# Reading an Antibody Interface: Edits Against a Fatty Acid Kinase Subunit A-like Domain

## The target and its site

The target is the fatty acid kinase subunit A-like middle domain-containing protein from an unclassified Candidatus Omnitrophota bacterium; the sequence may be one domain of it.

Target sequence: MITKYALEFILHSKDSSPEIIKNSLAEFGNGLVVSLDSTQKENCNYRVSMITEDPTLVFDLCSQLGRIRSVKVQEAVV

The binder is an antibody Fv, a heavy and a light variable domain, numbered sequentially along each chain.

Starting design, heavy then light: VH: QVQLQQSGPELVRPGVSVKISCKGSGYTFTKSYMHWVKQSHAKSLEWIGVFLIRFNLINYNQKFKGRATMTVDKSSSTAYMELARLTSEDSAIYYCARFERRLGETYRLAYWGQGTSVTVSS VL: DIVLTQSPASLAVSLGQRATISCRASESVQLSWFIFMNWFQQKPGQPPKLLISAASRLASGVPARFIGSGSGTDFSLNIHPVEEDDTAMYFCQQSVYAPATFGGGTKLEIK

Backbone model:
Amino acid sequence: MITKYALEFILHSKDSSPEIIKNSLAEFGNGLVVSLDSTQKENCNYRVSMITEDPTLVFDLCSQLGRIRSVKVQEAVV
Amino acid sequence: QVQLQQSGPELVRPGVSVKISCKGSGYTFTKSYMHWVKQSHAKSLEWIGVFLIRFNLINYNQKFKGRATMTVDKSSSTAYMELARLTSEDSAIYYCARFERRLGETYRLAYWGQGTSVTVSS
Amino acid sequence: DIVLTQSPASLAVSLGQRATISCRASESVQLSWFIFMNWFQQKPGQPPKLLISAASRLASGVPARFIGSGSGTDFSLNIHPVEEDDTAMYFCQQSVYAPATFGGGTKLEIK
């Protein structure tokens, strides 16, 4: 039985797109959703959500793409 | 066994470029990230950048952007870092490094090349 | 850029005693409960070697006498008991935001 985490955060990235973010994160979890964060005034803010076994893998990659904010992590009940 | 083998020492004059190679073996080169790190004679370590080889994306430290150029040759599993317009302040040891995380592991081994000494003399 | 300030710059410790090295970050290197502070050991003529990740997690093959701790912006590496083989430079390193940055290093000598 492997612990999984429900992970949600904002990624601010000037040189990215939903497709780049999705392709980068695809192997690190399930239920990956990437959308433009309409609550922000800049077009460079992406809302990312997914289920992952290791949030630090996601953070390590995303730190190369931009700045991570508004992190929400919960242990997922399986 | 993961190995990173770098090219040999360079002694160059100011104003020229140097291109350092880093050949990876013992892993899937195209599914990895290659970092480059400078260590000056003051022993300070500076991150030059990373080539996200899997995604064909490069992130440079702004301090080196415009002078450093990172490339890869996938067919030979070799990464390159070229530094242009060298000055005496560029005299340092340059490392390639691979940091790897695997899904399901809580930490990972860092793999470093042996280092390439670059000496810029007038 | 996140600035990492190590102290002391050097220390000499008697065999069998405790060495303490601190590292302070200019901003948090922690996202939620996940910490992105690493420690490296570097012996002369060798590349850096990872000792500790995530502030306190020992890398493979590293003896338990290396103890990392801390959170947020304040971190330490303790070595107890200090052995002859521990003579080296020690660096902290953050990996939470690019560019990755390193502390200035601490030289440990066995007196």

The modelled site mixes apolar target residues (L57, F59, L61, I68, V73) with charged ones (E27, D54, D60, R67). In the starting design, the heavy chain covers the E27, D60 and Q64 side, while light-chain aromatics cover F59 and V73.

Structures and outcomes here are all computed, and no experiment has checked any of them. Each mutant is compared with the template, the best design so far.

## Heavy-chain loops and light position 31

The first mutant carries heavy F to L at position 55, R to S at 101 and E to A at 105, plus light L to G at 31. It is expected to be a much weaker binder, so the template stays. In the template, heavy R101 forms a salt bridge with target D60 and light L31 packs on F59 and I68. The mutant has no reliable modelled pose, so its new contacts can't be read. S has no charge to replace that of R101, which may contribute.

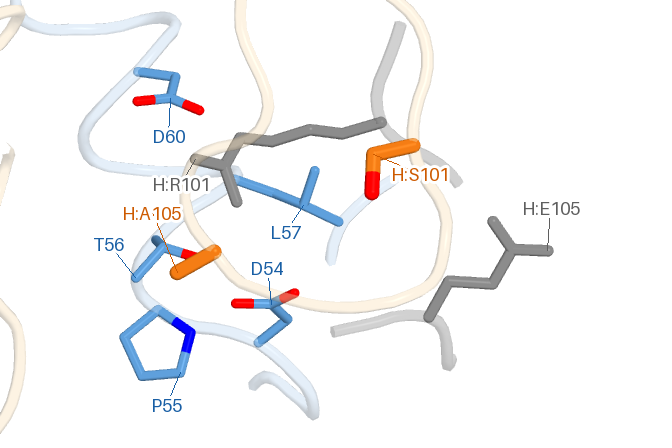
Heavy R to S at 101 and E to A at 105, laid onto the earlier pose near target D54, L57 and D60 (old side chains gray, new orange, target blue). In every panel, a dashed line is a polar contact in that particular model; the text counts only contacts that most of the models share.

This mutant combines heavy Y to W at position 33, L to I at 52 and R to H at 101 with light S to A at 32. It is expected to be a stronger binder and becomes the template. Heavy W33 now packs on target D60 as well as L61, I52 packs on Q64, and light A32 packs on V73. Heavy H101 gives up the D60 salt bridge but hydrogen-bonds to D54. The larger aromatic surface of W may help, though the edits are not separated.

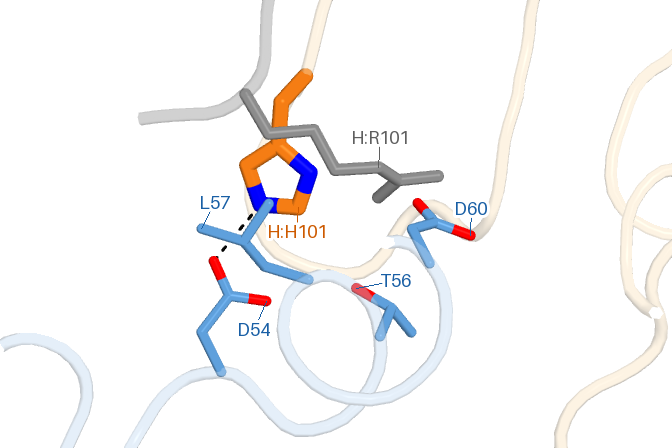
Heavy R to H at position 101, with target D54, T56, L57 and D60.

Next come heavy Y to N at position 107 and light L to K at 31. The mutant is expected to bind about as well as the template, which is kept. Heavy N107 gains a backbone hydrogen bond to target D60. Light K31 loses its packing on F59 and I68, keeps V71, and reaches the backbone of I68 with a side-chain hydrogen bond. These gains and losses may roughly cancel.

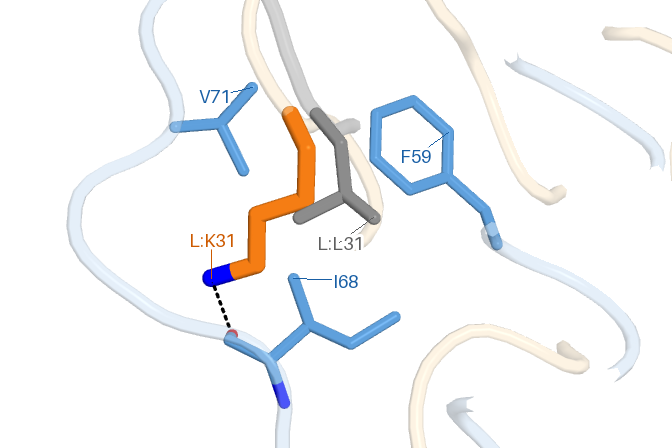
Light L to K at position 31, with target F59, I68 and V71.

With heavy Y to K at position 107, light L to T at 31 and light Y to V at 97, the mutant is expected to be a much weaker binder. The template is unchanged. Heavy K107 finds no steady partner, and light T31 keeps only target V71. Light V97 still packs on R67 but loses the side-chain hydrogen bond to the backbone of I68. V has no polar side-chain group to make that bond, a likely part of the cost.

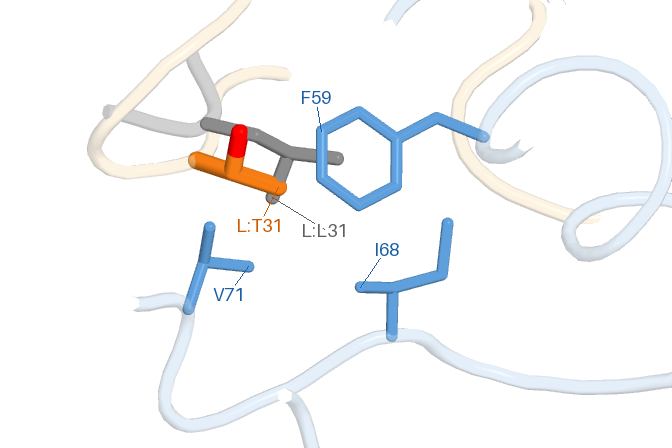
Light L to T at position 31, with target F59, I68 and V71.

## Light position 97 and the heavy CDR-H3 loop

Here the edits are heavy E to T at position 105 and light Y to E at 97. The mutant is expected to be a stronger binder, and it is the new template. Light Y97 packed on target R67 and bonded to the backbone of I68; E97 gives up that bond but forms a salt bridge with R67. Heavy T105 sits only loosely near D54, while H101 moves its hydrogen bond from D54 to D60. The opposite charges of E97 and R67 plausibly favor the change.

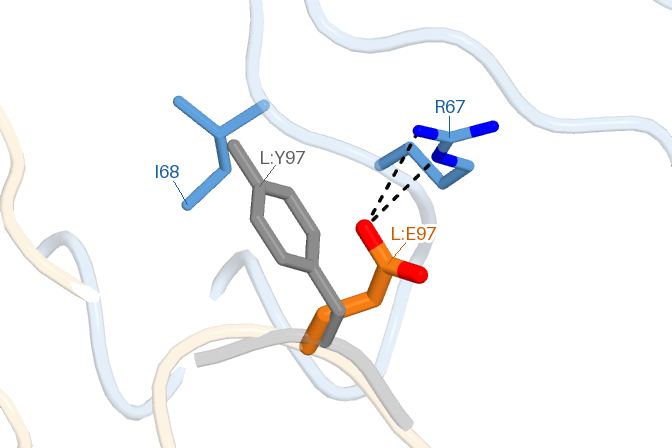
Light Y to E at position 97, with target R67 and I68.

Heavy R to K at position 102 joins light S to T at 95. This mutant is expected to be a weaker binder; the template remains. Light T95 gains a side-chain hydrogen bond to target D60 and a backbone one to S63, whereas S95 was merely nearby. Heavy K102 makes only slight contact, and H101 loses its contacts with D60. These mixed changes do not clearly explain the result.

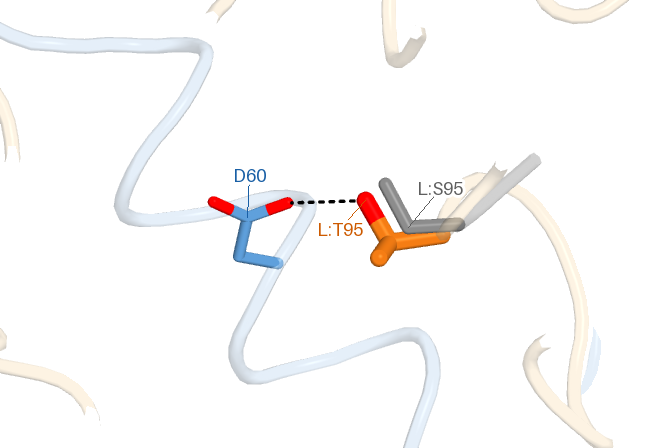
Light S to T at position 95, with target D60.

Heavy R to K at position 102 now appears with heavy L to I at 103. The mutant is expected to be a weaker binder and is not carried forward. K102 stays loosely near target D54, as R102 did. I103 leaves the edge of E53 and D54 to pack on F28. Meanwhile heavy F55 loses F28, N59 loses its packing on Q64, and H101 loses its D60 hydrogen bond. Those losses may outweigh the one gain.

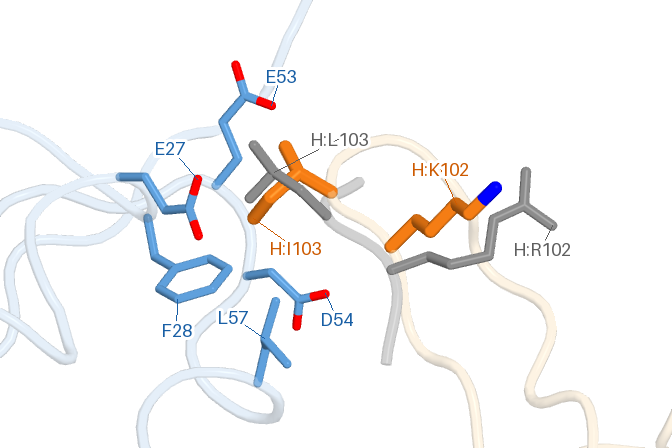
Heavy R to K at 102 and L to I at 103, with target F28, E53, D54 and L57.

## Light-chain aromatics and the D60 edge

Two light-chain edits, F to V at position 34 and V to I at 96, give a mutant expected to be a much weaker binder. The template holds. F34 packs on target Y5, P55 and V73; V34 touches T56 and F59 instead. I96 stays near S63, much as V96 did. V is smaller and not aromatic, so it probably fills this apolar patch less well.

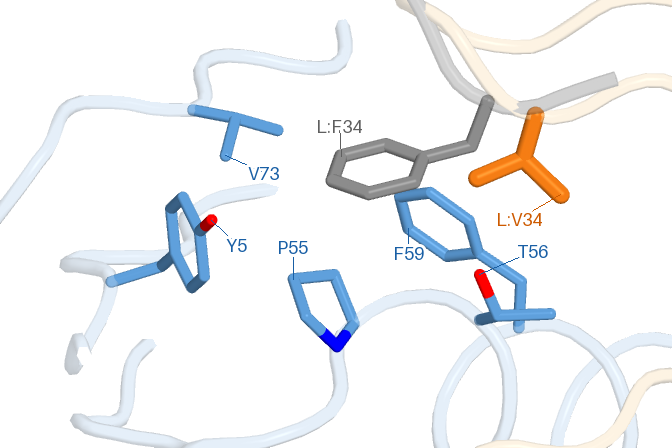
Light F to V at position 34, with target Y5, P55, T56, F59 and V73.

Heavy R to T at position 108 and light S to D at 95 leave predicted binding about the same, and the template stands. Neither R108 nor T108 has a steady target contact. Light D95 places a negative charge close to target D60, also negative. Such like charges should repel, yet the model shows no clear net penalty, and the contacts don't say why.

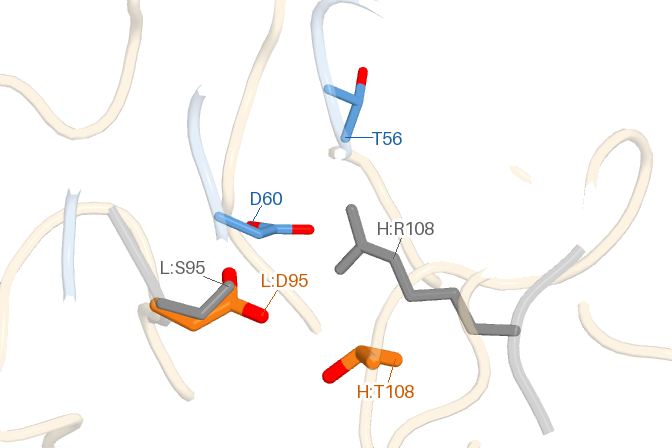
Heavy R to T at 108 and light S to D at 95, with target T56 and D60.

This mutant has heavy W to F at position 33, heavy R to N at 54, light F to I at 34 and light S to N at 95. It is expected to be a weaker binder, so the template is retained. Heavy F33 keeps target L61 but loses D60, and light I34 loses Y5 and V73. Light N95 gains hydrogen bonds to D60 and S63. Heavy N54 loses the salt bridge with E27; being neutral, it cannot restore that pairing, which may matter here.

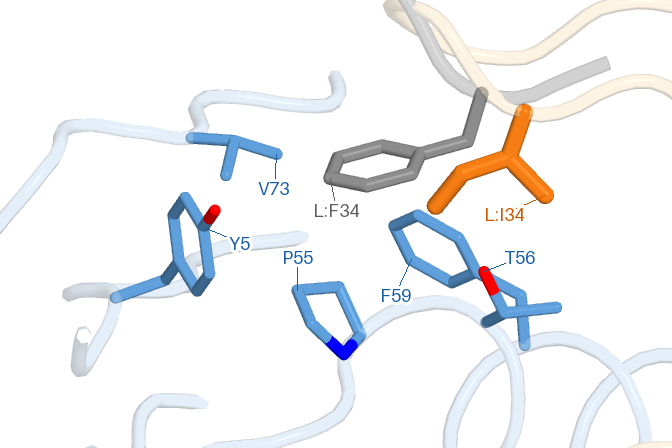
Light F to I at position 34, with target Y5, P55, T56, F59 and V73.

Heavy R to K at position 102, heavy Y to G at 107 and light S to T at 95 come together in a mutant expected to be a stronger binder. It becomes the template. Heavy G107 makes a backbone hydrogen bond to target D60, where Y107 had no steady contact. Heavy F99 now packs on L57 and D60, and H101 returns to D54. The same K102 and T95 pair, tried earlier on the same template without G107, was predicted weaker, so G107 makes the difference in this setting. Its lack of a side chain may ease the loop's approach.

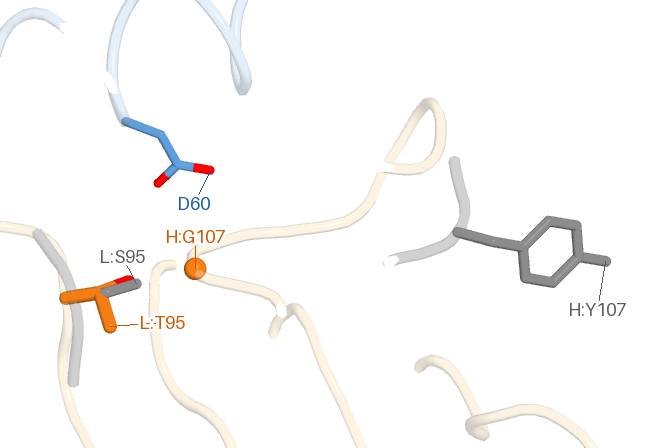
Light S to T at 95 and heavy Y to G at 107, with target D60.

## The Q64 contact and its neighbors

Heavy N to L at position 59 and L to Q at 103 yield a mutant expected to be a weaker binder; the template stays. N59 hydrogen-bonds through its side chain to target Q64, including the Q64 backbone. L59 only packs, on Q64 and L65. Heavy Q103 gains a side-chain hydrogen bond to the backbone of E53 while still packing on D54. The apolar L59 cannot replace the bonds of N59, a plausible cost.

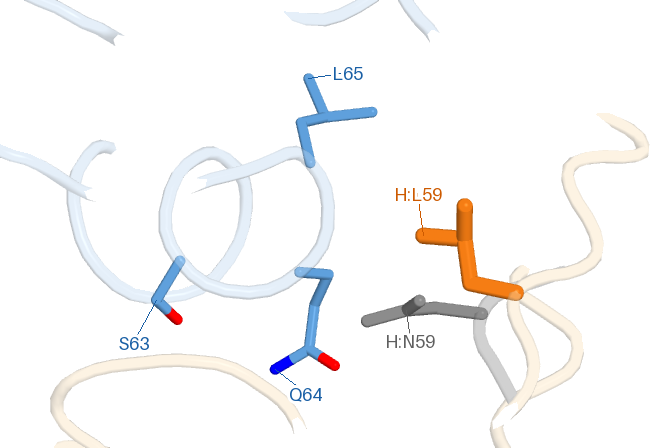
Heavy N to L at position 59, with target S63, Q64 and L65.

With heavy W to Y at position 33, heavy T to I at 106 and light E to M at 97, the mutant is expected to be a much weaker binder and is set aside. The pose shifts. Heavy Y33 loses target D60 and gains Q64, while I106 loses T56. Light M97 still packs on R67 but, having no charge, cannot keep the salt bridge, which may account for some of the loss.

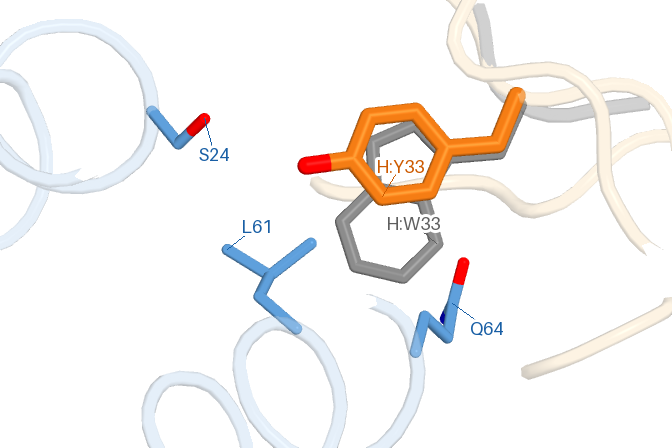
Heavy W to Y at position 33, the old binder laid onto the new pose, with target S24, L61 and Q64.

Three heavy edits, F to S at position 99, L to F at 103 and T to P at 106, give a mutant expected to match the template closely, and the template is kept. S99 loses the packing of F99 on target L57 and D60, and P106 loses T56. F103, however, packs on F28, E53, D54 and L57, where L103 had only D54. Its larger aromatic side chain may compensate for what is lost.

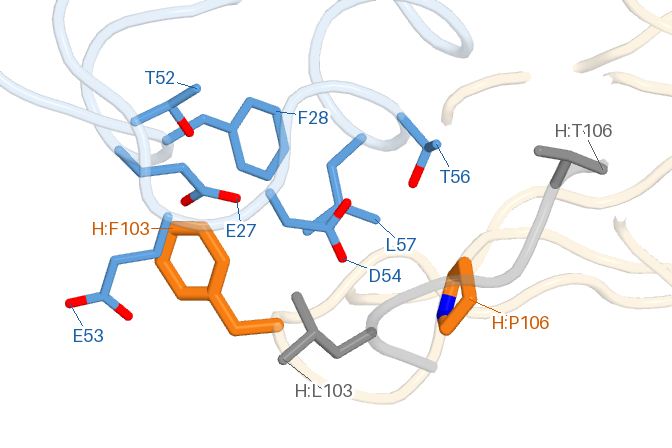
Heavy L to F at 103 and T to P at 106, the old binder laid onto the new pose, with target F28, E53, D54, T56 and L57.

## CDR-H2, heavy 101 and light 36

Heavy L to N at position 57 is combined with light L to F at 31, F to Y at 36 and V to D at 96. The mutant is expected to be a much weaker binder, leaving the template in place. Light F31 keeps target F59, I68 and V71, but Y36 exchanges F59 for D60. Heavy N57 packs on I20, the pose shifts, and heavy V50 and I52 lose Q64. The added polar group of Y36 may suit the F59 surface poorly.

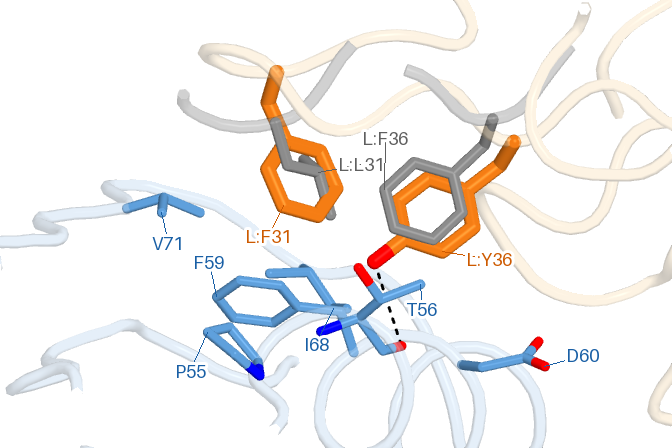
Light L to F at 31 and F to Y at 36, with target F59, D60, I68 and V71.

Heavy L to I at position 57 and H to K at 101 produce a mutant expected to be a much weaker binder, and the template does not change. H101 hydrogen-bonds to target D54 and packs on D54, T56 and L57; K101 packs on F28 and L61 instead. I57 reaches D15 and I20 as the pose shifts. K lacks the aromatic ring of H, which may weaken the packing here.

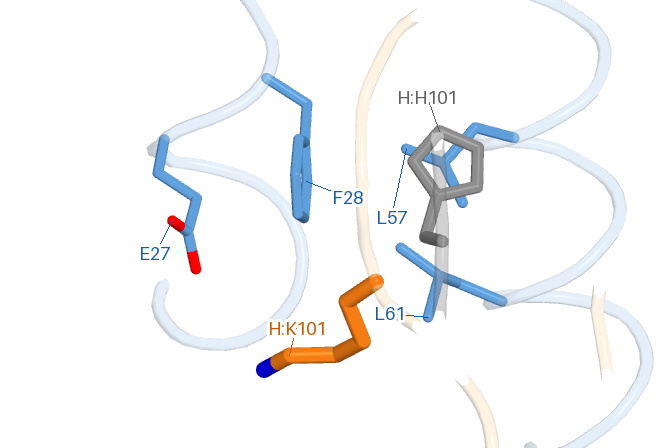
Heavy H to K at position 101, the old binder laid onto the new pose, with target F28, L57 and L61.

Heavy T to V at position 105 accompanies light F to D at 36 and T to I at 95. This mutant is expected to be a much weaker binder, and the template is kept. Heavy V105 loses the backbone hydrogen bond to target T56, while light I95 gains one to S63. Light D36 has no steady contact, whereas F36 packs on F59. A charged side chain is a poor substitute for an aromatic one against F59, a likely contributor.

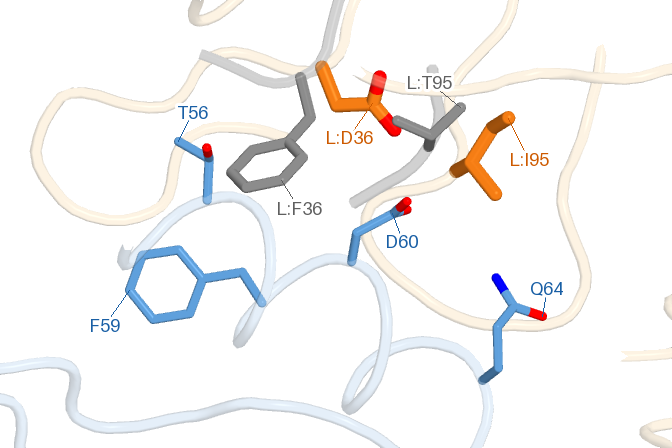
Light F to D at 36 and T to I at 95, with target T56, F59, D60 and Q64.

## The whole interface

The best design is the template that carries heavy K102 and G107 with light T95, along with the edits kept before them. It is expected to be a much stronger binder than the starting design.

Best design, heavy then light: VH: QVQLQQSGPELVRPGVSVKISCKGSGYTFTKSWMHWVKQSHAKSLEWIGVFIIRFNLINYNQKFKGRATMTVDKSSSTAYMELARLTSEDSAIYYCARFEHKLGTTGRLAYWGQGTSVTVSS VL: DIVLTQSPASLAVSLGQRATISCRASESVQLAWFIFMNWFQQKPGQPPKLLISAASRLASGVPARFIGSGSGTDFSLNIHPVEEDDTAMYFCQQTVEAPATFGGGTKLEIK

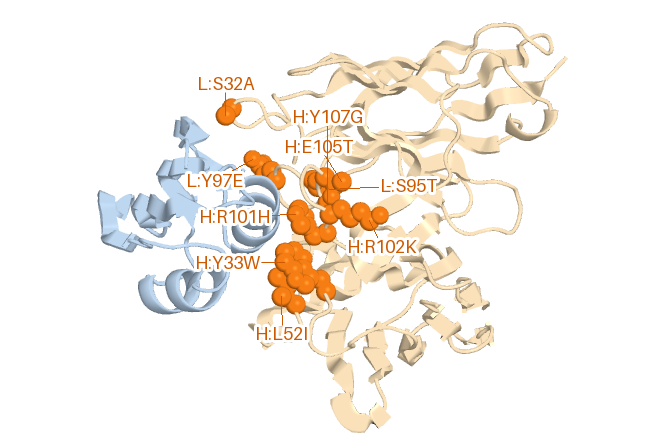
The whole complex, target pale blue and binder pale orange, with side chains that differ from the start as orange spheres.

## What this target wants from a binder

The predictions favor an aromatic light-chain face. F34 covers target Y5, P55, T56 and V73, and F36 covers F59. V or I at 34, and Y or D at 36, appear only in mutants predicted weaker, though always beside other edits. Light 31 suits an apolar L, yet K seems tolerable in one pairing.

Charge should match. Light E97 answers target R67, while V and M there occur in much weaker predicted mutants. Heavy R54 answers E27, and losing it coincides with a weaker prediction.

On the heavy chain, the predictions favor W33 against D60 and L61, N59 with its hydrogen bonds to Q64, and H101 beside D54 and L57. S and K at 101 both accompany large predicted losses. Position 107 favors G, the best-isolated lesson here; N looks tolerable and K does not, though both came with other edits. Position 103 accepts L or perhaps F, while I and Q fare worse in combination.

What to avoid, then, is shrinking or charging the aromatics around F59, neutralizing the partners of R67 and E27, and replacing N59 with an apolar side chain. Most of these edits arrived in groups, so each lesson is a hypothesis to test one residue at a time.